Side-chain swaps in an antibody Fv against an HPr family phosphocarrier protein

The target is an HPr family phosphocarrier protein from Domibacillus sp. DTU_2020_1001157_1_SI_ALB_TIR_016.

Target sequence: MVEKKVIVQLQNGLQARGAAHFVQKASNFESNITIVLKQRKFIAAKSIMGVMASAIKKGEEVMLVADGSNEQKSEAALEAFLLNQE

Starting Fv, with each chain numbered sequentially: VH: QVQLVQSGAEVKKPGASVKVSCKASGYTFTDYDLNWVRQAPGQGLEWMGNISASSGSTNYNEKFKNRVTMTRDTSTSTVYMELSSLRSEDTAVYYCARSERSKLGYWGQGTLVTVSS VL: DIVMTQSPDSLAVSLGERATINCKSSQSLLFENFGRNVLTWYQQKPGQPPKLLIYWASTRASGVPDRFSGSGSGTDFTLTISSLQAEDVAVYYCQNVFGFLSTFGGGTKVEIK

Folding the sequences together gives this model.
Amino acid sequence: MVEKKVIVQLQNGLQARGAAHFVQKASNFESNITIVLKQRKFIAAKSIMGVMASAIKKGEEVMLVADGSNEQKSEAALEAFLLNQE
Amino acid sequence: QVQLVQSGAEVKKPGASVKVSCKASGYTFTDYDLNWVRQAPGQGLEWMGNISASSGSTNYNEKFKNRVTMTRDTSTSTVYMELSSLRSEDTAVYYCARSERSKLGYWGQGTLVTVSS
Amino acid sequence: DIVMTQSPDSLAVSLGERATINCKSSQSLLFENFGRNVLTWYQQKPGQPPKLLIYWASTRASGVPDRFSGSGSGTDFTLTISSLQAEDVAVYYCQNVFGFLSTFGGGTKVEIK
């Protein structure tokens, strides 16, 4: 299990297309991936409804948690996506 | 080996500020958060907050958020904790500790801060 | 905020006997997505920083003797020392380690009877 705090840099946060692309990228990994929010809310990264309902905005700090055979790669890839580095 | 080396003991008067440093070595500094934990004489451990070494983002215990400032310098792999408006009840040993996998596995040696008139 | 309550405050145990320390949290520490309780135990001897003993409620840290074990789930957790040794005289703390907020229990002092 790996965990990393990330400040979201996507211009529209995780809304509509950003949410869809994030979920698609998360779904390419076998690891169990969760977004953790400050209010102890846990959002499955592979759930489009969960991610969209989260209303995560640019500038919000979240924690990515990945657990599985490719946990390092999945965390790094999703972190880079949230940092608008792809 | 992972090491966290803190600055030396300090004696302060009420109303002053103190800035404690924590220099990290033996790992990639920006991969982990650093925490500050204090312990008053004969008392338990009290979490003060943490800082992301990569982004500089901070999360403070509400008890301290109006008096504490945590910063980091990635060029020197050092974290700082500054506590302002000191009172006698701020007399404590201040520890830095590295977060990983929901645990504090590596701790600094502690810095005694004494606040007395 | 999560309140962590340890009991007892102090405990006197004969050498070779079992020591049992309890920790209760005001909210569940179960990270349901991963089936893990985010609860950590530390040992602290006088004049030293705390030392990690147990994480995820029941996983021993590297180098921790087998006589230390952690158990429990949700809001109720236990640290057990199966056969107390002289070097186990210390104060023990539980901690809820959440990446945005953390809370320690009040500590339990273990002494030799």
């Amino acid at each position: 299990m790996v965990e990393k705090k990330v400040i979201v840099q996507l211009q529209n946060g995780l809304q509509a297309r950003g949410a869809a692309h994030f979920v698609q990228k998360a779904s390419n990994f076998e690891s169990n991936i969760t977004i953790v929010l400050k209010q102890r809310k846990f959002i499955a990264a592979k759930s489009i409804m969960g991610v969209m309902a989260s209303a995560i905005k640019k500038g919000e700090e979240v924690m990515l948690v990945a657990d599985g055979s490719n946990e390092q790669k999945s965390e790094a890839a999703l972190e880079a996506f949230l940092l608008n580095q792809e | 080996q992972v090491q966290l080396v803190q600055s030396g003991a300090e004696v302060k008067k009420p109303g002053a500020s103190v800035k404690v440093s924590c220099k990290a070595s033996g790992y990639t500094f920006t991969d982990y958060d650093l925490n500050w934990v204090r312990q008053a004489p004969g008392q338990g451990l009290e979490w003060m907050g943490n800082i992301s070494a990569s982004s500089g983002s901070t999360n403070y215990n509400e008890k301290f958020k109006n008096r504490v400032t945590m910063t980091r310098d990635t060029s020197t792999s050092t974290v700082y904790m500054e506590l302002s408006s000191l009172r006698s009840e701020d007399t404590a040993v201040y520890y830095c500790a590295r977060s990983e996998r929901s645990k504090l596995g590596y701790w600094g040696q502690g810095t005694l801060v004494t606040v007395s008139s | 905020d999560i309140v962590m309550t340890q009991s007892p405050d102090s405990l006197a145990v004969s050498l070779g006997e079992r020591a049992t320390i309890n920790c209760k949290s005001s909210q569940s520490l179960l990270f349901e997505n991963f089936g893990r309780n985010v609860l950590t135990w530390y040992q602290q001897k006088p004049g030293q920083p705390p030392k990690l003993l147990i994480y995820w409620a029941s996983t021993r840290a590297s180098g921790v003797p087998d006589r230390f074990s952690g158990s429990g789930s949700g809001t109720d957790f236990t640290l057990t020392i199966s056969s107390l040794q002289a070097e186990d005289v210390a104060v023990y703390y539980c901690q809820n380690v959440f990446g945005f907020l953390s809370t320690f229990g009040g500590g339990t002092k273990v002494e030799i009877k």

All structures and binding changes described here are computational predictions, not experimental observations.

With VL F31M/F98I, the binder likely ranks below the starting design, which remains the current lead. VL F31 in CDR-L1 packs against target T34, V36, F42 and V65, whereas methionine only grazes F42. In CDR-L3, the swap at VL 98 keeps target R40 but trades V36 for F42. Backbone hydrogen bonds from VL N33 and G99 also disappear. Removing both rings may leave this largely hydrophobic patch poorly covered, though neither swap can be blamed alone.

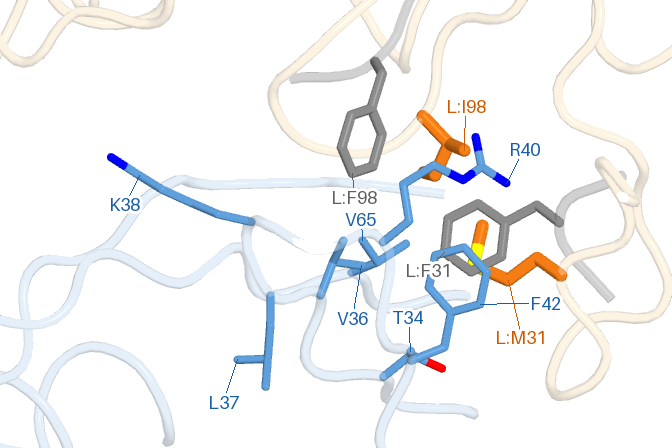
VL F31M/F98I near target T34, V36, R40, F42 and V65, with old side chains gray, new ones orange and target residues blue. Dashes in these pictures mark polar contacts in a single prediction; a bond that most other predictions lack is treated as absent in the text.

With VL F31I, the predicted affinity rises, and this variant becomes the current lead. Isoleucine keeps only the contact with target F42, and VL N33 loses its hydrogen bond to target T34, so the local contacts do not explain the gain. However, VL F98 now lies against target E3, V36, F42, M63 and V65. Perhaps the smaller side chain lets that ring settle onto the patch.

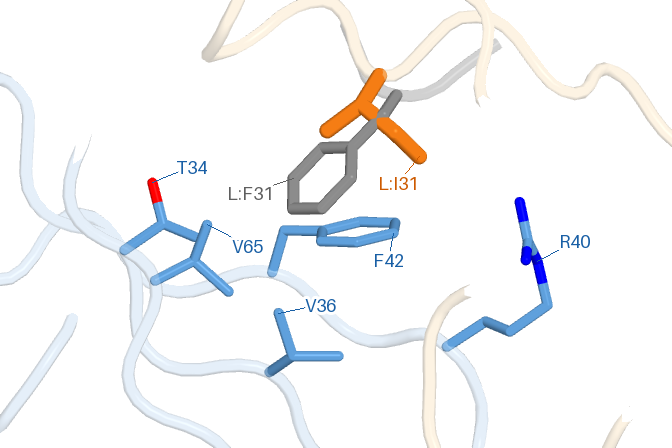
VL F31I near target T34, V36, R40, F42 and V65.

One would expect the VL F98D variant to bind more weakly than the current lead. Aspartate forms a salt bridge with target R40 but gives up the ring's packing, including that on V36, F42, M63 and V65. The charge pair and a few contacts gained elsewhere apparently cannot compensate for uncovering this nonpolar surface.

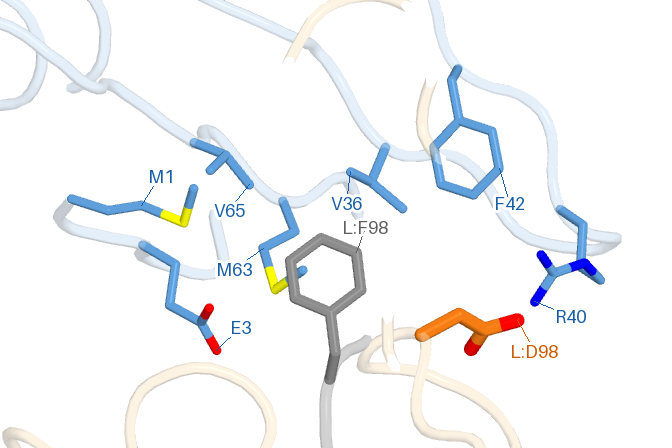
VL F98D near target V36, R40, F42, M63 and V65.

With VL N33V/F100H applied, binding is presumably much reduced. Valine preserves the backbone hydrogen bond from VL 33 to target N32. In CDR-L3, VL F100 spans target K5, V36, L37, K38, E61, V62 and M63, but the smaller, more polar histidine reaches only L37 and K38. VL G99 also loses its backbone bond to target K5. The lost packing is a plausible cause, although the swaps are not separated.

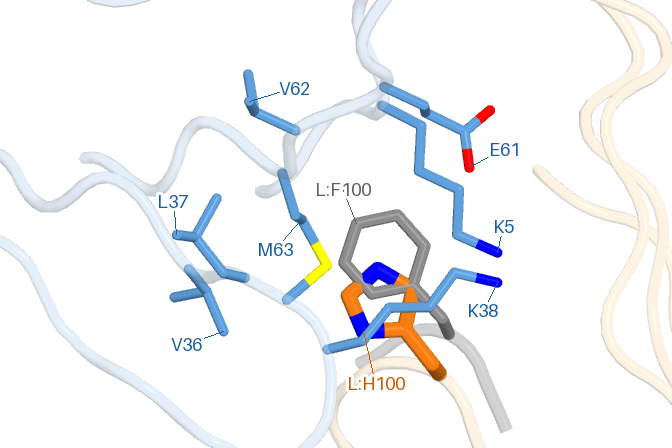
VL F100H near target K5, V36, L37, K38, E61, V62 and M63.

Against the current lead, the VH E100Q variant roughly ties on predicted affinity and is not kept. Neither side chain at this CDR-H3 position makes a lasting contact with the target, which probably explains why removing the charge matters so little.

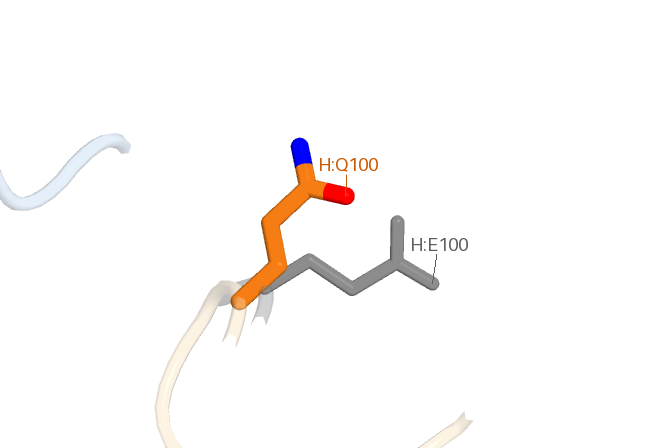
VH E100Q, with no target residue close enough to draw.

With VH R101Q, the binder likely ranks alongside the current lead, which stays in place. The CDR-H3 arginine forms a salt bridge with target E71, while glutamine instead hydrogen-bonds to the backbone of target M1. Either one polar contact substitutes for the other, or neither contributes much.

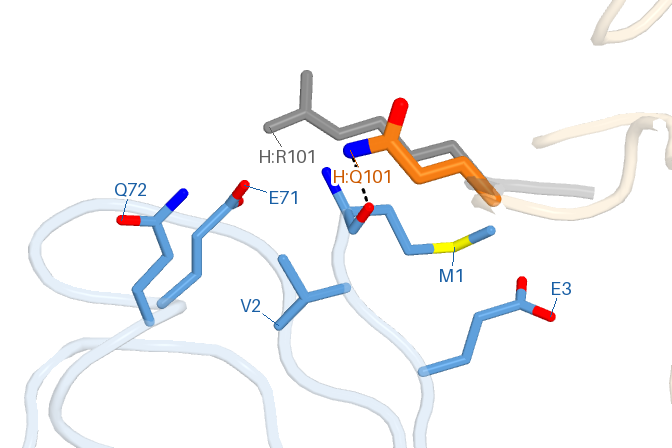
VH R101Q near target M1, E3 and E71.

With VH L34M/R101K, the computed affinity stays about where it was, and neither swap is retained. VH 34 in CDR-H1 has no steady target contact as leucine or methionine. Lysine keeps the positive charge at VH 101, yet loses the bridge to target E71 and merely brushes M1 and E3. That bridge looks dispensable.

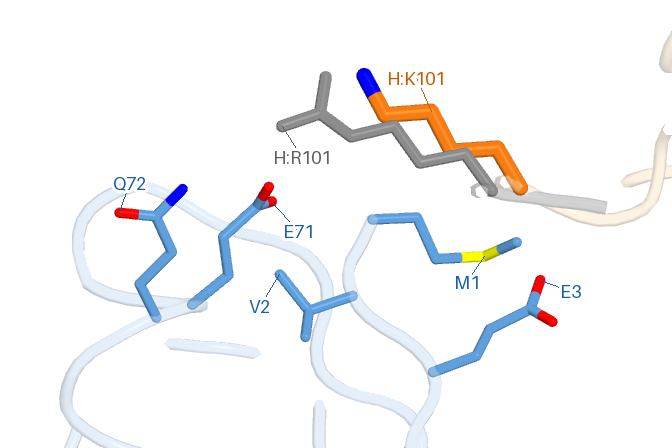
VH R101K near target M1, E3 and E71.

One would expect the VH S102K/VL S28T variant to bind far more weakly than the current lead. VH S102 in CDR-H3 hydrogen-bonds to target E3 through both backbone and side chain. Lysine replaces these bonds with a salt bridge and packing on target M1 and E3. In CDR-L1, threonine loses the backbone bond from VL S28 to target R40, while VL F98 shifts off target V36 and M63 toward R40. Either swap could be responsible, but a new salt bridge clearly does not guarantee a better prediction.

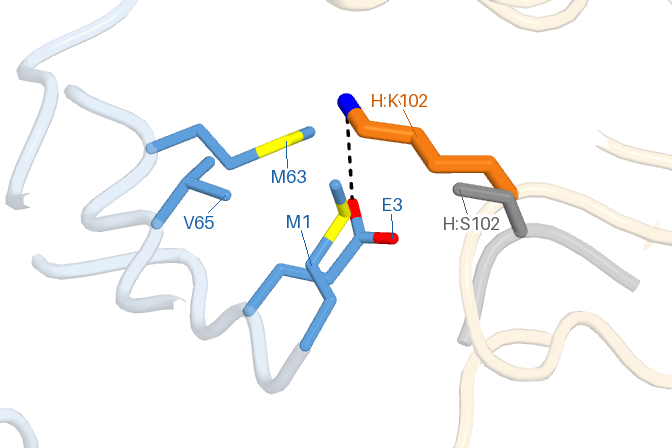
VH S102K near target M1, E3, M63 and V65.

With VH D33S/VL F100Y applied, binding is presumably greatly reduced. The variant cannot be placed reliably on the target, so its contacts are unknown. Serine removes the charge that pairs VH D33 in CDR-H1 with target K5, and tyrosine adds a hydroxyl to the closely packed VL 100 ring. Either change could unsettle the area around that lysine.

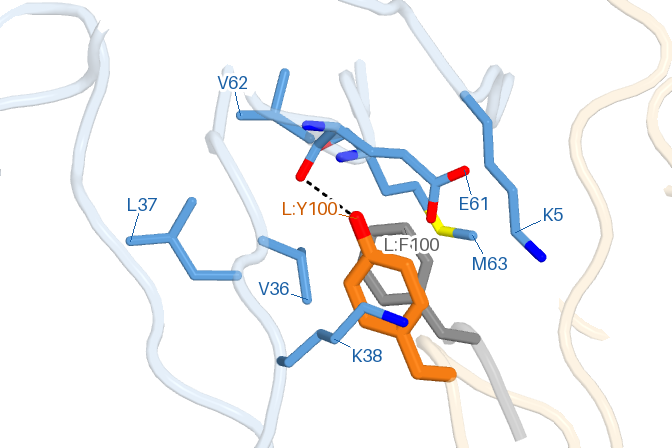
VL F100Y near target K5, V36, L37, K38, E61, V62 and M63.

Against the current lead, the VH S102E/VL G99N variant loses heavily on predicted affinity. Glutamate replaces the serine's hydrogen bonds to target E3 with a negative charge close to that acid. Asparagine at VL 99 keeps the backbone bond to target K5 and adds packing on K5 and M63, but VL F98 loses target M63 and V65. Charge repulsion and a displaced ring are both reasonable suspects.

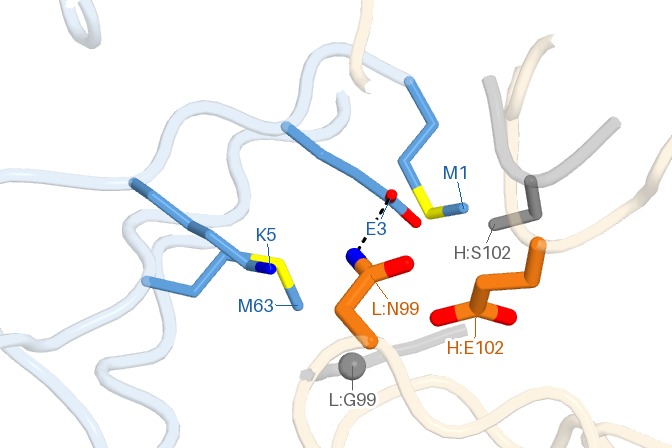
VH S102E and VL G99N near target M1, E3, K5 and M63.

With VH R101K alone, the binder likely ranks level with the current lead, and the swap is not kept. Again the bridge to target E71 gives way to glancing contact with M1 and E3. This suggests that the earlier pairing with VH L34M was not hiding opposing effects.

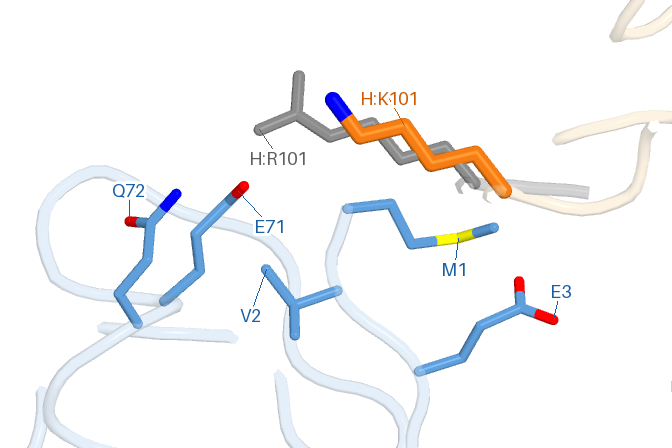
VH R101K near target M1, E3 and E71.

With VL F98P, the predicted affinity falls sharply, and no dependable binding pose emerges. Proline cannot match the phenyl ring's reach across target V36, F42, M63 and V65, and it also restricts the CDR-L3 backbone. Both effects may contribute.

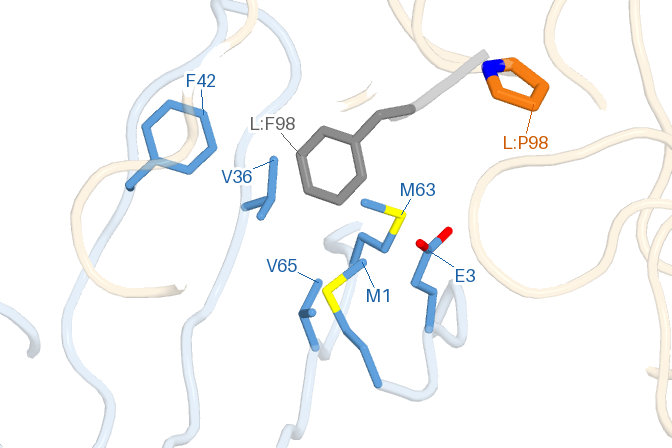
VL F98P, laid onto the earlier design's pose, near target V36, F42, M63 and V65.

One would expect the VL F100M variant to bind much more weakly than the current lead. Its position on the target is too uncertain to assign contacts. Methionine is hydrophobic but flexible and lacks a flat ring, so the site formed by target K5, V36 to K38 and E61 to M63 seems to need shape as well as nonpolar character.

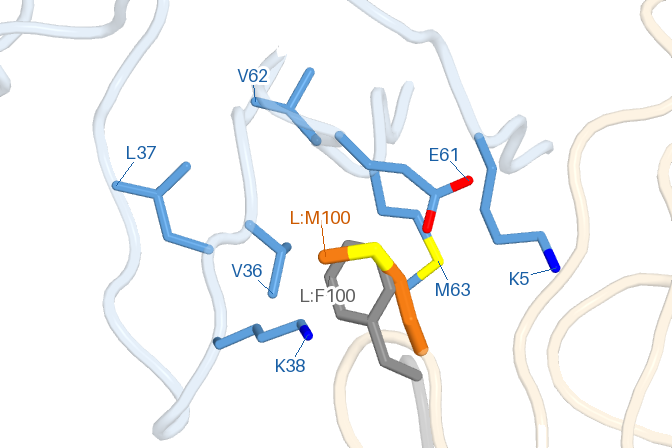
VL F100M near target K5, V36, L37, K38, E61, V62 and M63.

With VH D31N/VL G99P applied, binding is presumably enhanced, and both swaps enter the current lead. VH 31 in CDR-H1 makes no steady target contact before or after. Proline at VL 99 retains the backbone bond to target K5 and adds packing on M63. VH D33 and N50 gain contacts with target K5, while VH S102 loses its side-chain bond to target E3 and VL F34 leaves target N32 and D67. Proline may stiffen CDR-L3 in a useful shape, but this trial cannot apportion the credit.

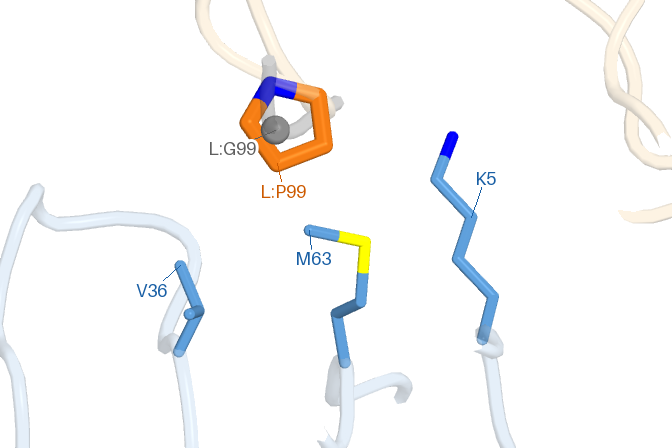
VL G99P near target K5, V36 and M63.

Against the current lead, the VL F100N variant loses by a wide margin on predicted affinity and yields no trustworthy pose. Small, polar asparagine is unlikely to reproduce the ring's packing on target K5, V36, L37, K38, E61 and V62. As with methionine, replacing this phenylalanine alone is enough to undermine the modelled complex.

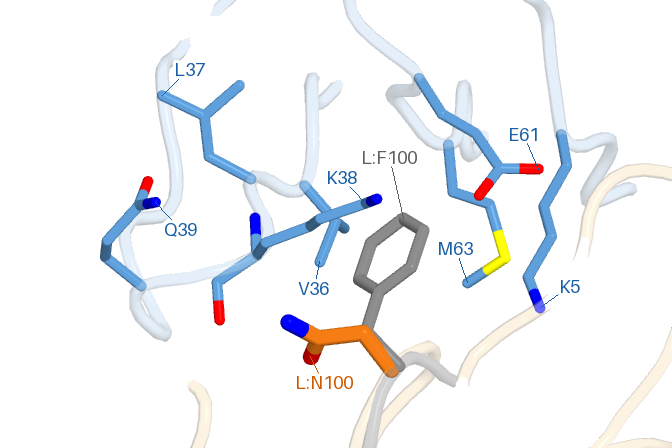
VL F100N, laid onto the earlier design's pose, near target K5, V36, L37, K38, E61 and M63.

With VL L30F, the binder likely ranks above the current lead and takes its place. Neither residue at this CDR-L1 position touches the target consistently, and the only added contact is VH R101 packing on target M1. The contacts offer little explanation, though the larger side chain might support the loop indirectly.

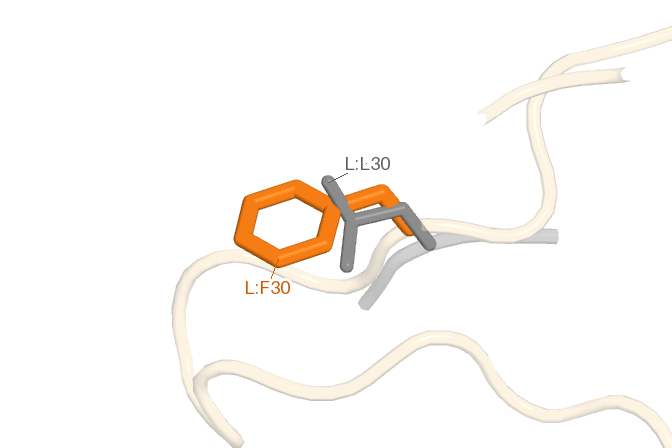
VL L30F, with no target residue close enough to draw.

The best design overall carries VH D31N and VL L30F/F31I/G99P. It is predicted to bind far better than the starting design, with a confidently modelled interface.

Final sequence: VH: QVQLVQSGAEVKKPGASVKVSCKASGYTFTNYDLNWVRQAPGQGLEWMGNISASSGSTNYNEKFKNRVTMTRDTSTSTVYMELSSLRSEDTAVYYCARSERSKLGYWGQGTLVTVSS VL: DIVMTQSPDSLAVSLGERATINCKSSQSLFIENFGRNVLTWYQQKPGQPPKLLIYWASTRASGVPDRFSGSGSGTDFTLTISSLQAEDVAVYYCQNVFPFLSTFGGGTKVEIK

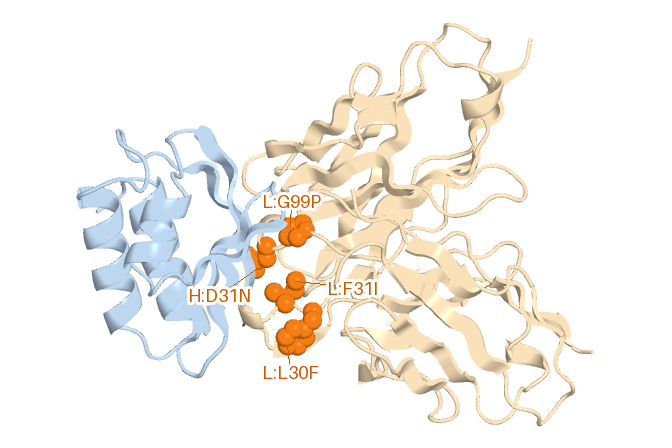
The whole final complex, with the target pale blue, the binder pale orange and side chains that differ from the start as orange spheres.

The predictions favor a binder that covers the target's strand surface with aromatic side chains from CDR-L3. Phenylalanine at VL 100 fits against target K5, V36 to K38, E61 and V62, and phenylalanine at VL 98 ends up on target V36, K38, R40 and F42. Between them, proline at VL 99 suits target M63 while preserving the backbone bond to K5, although it was only tested alongside VH D31N. In CDR-L1, isoleucine is preferred over phenylalanine at VL 31, beside target F42, and phenylalanine over leucine at VL 30. VL F34, never varied, covers target M1, T34, F42 and V65.

Polar VH residues complete the modelled interface: D33 and N50 hold target K5, S57 bonds to E61, and N59 bonds to K38 and E61. VH 100 and 101 tolerate the polar alternatives tried. The predictions argue against replacing either CDR-L3 phenylalanine, even to gain a salt bridge. They also suggest caution about long, charged side chains at VH 102 and about removing the acid at VH 33, though that evidence comes only from paired swaps.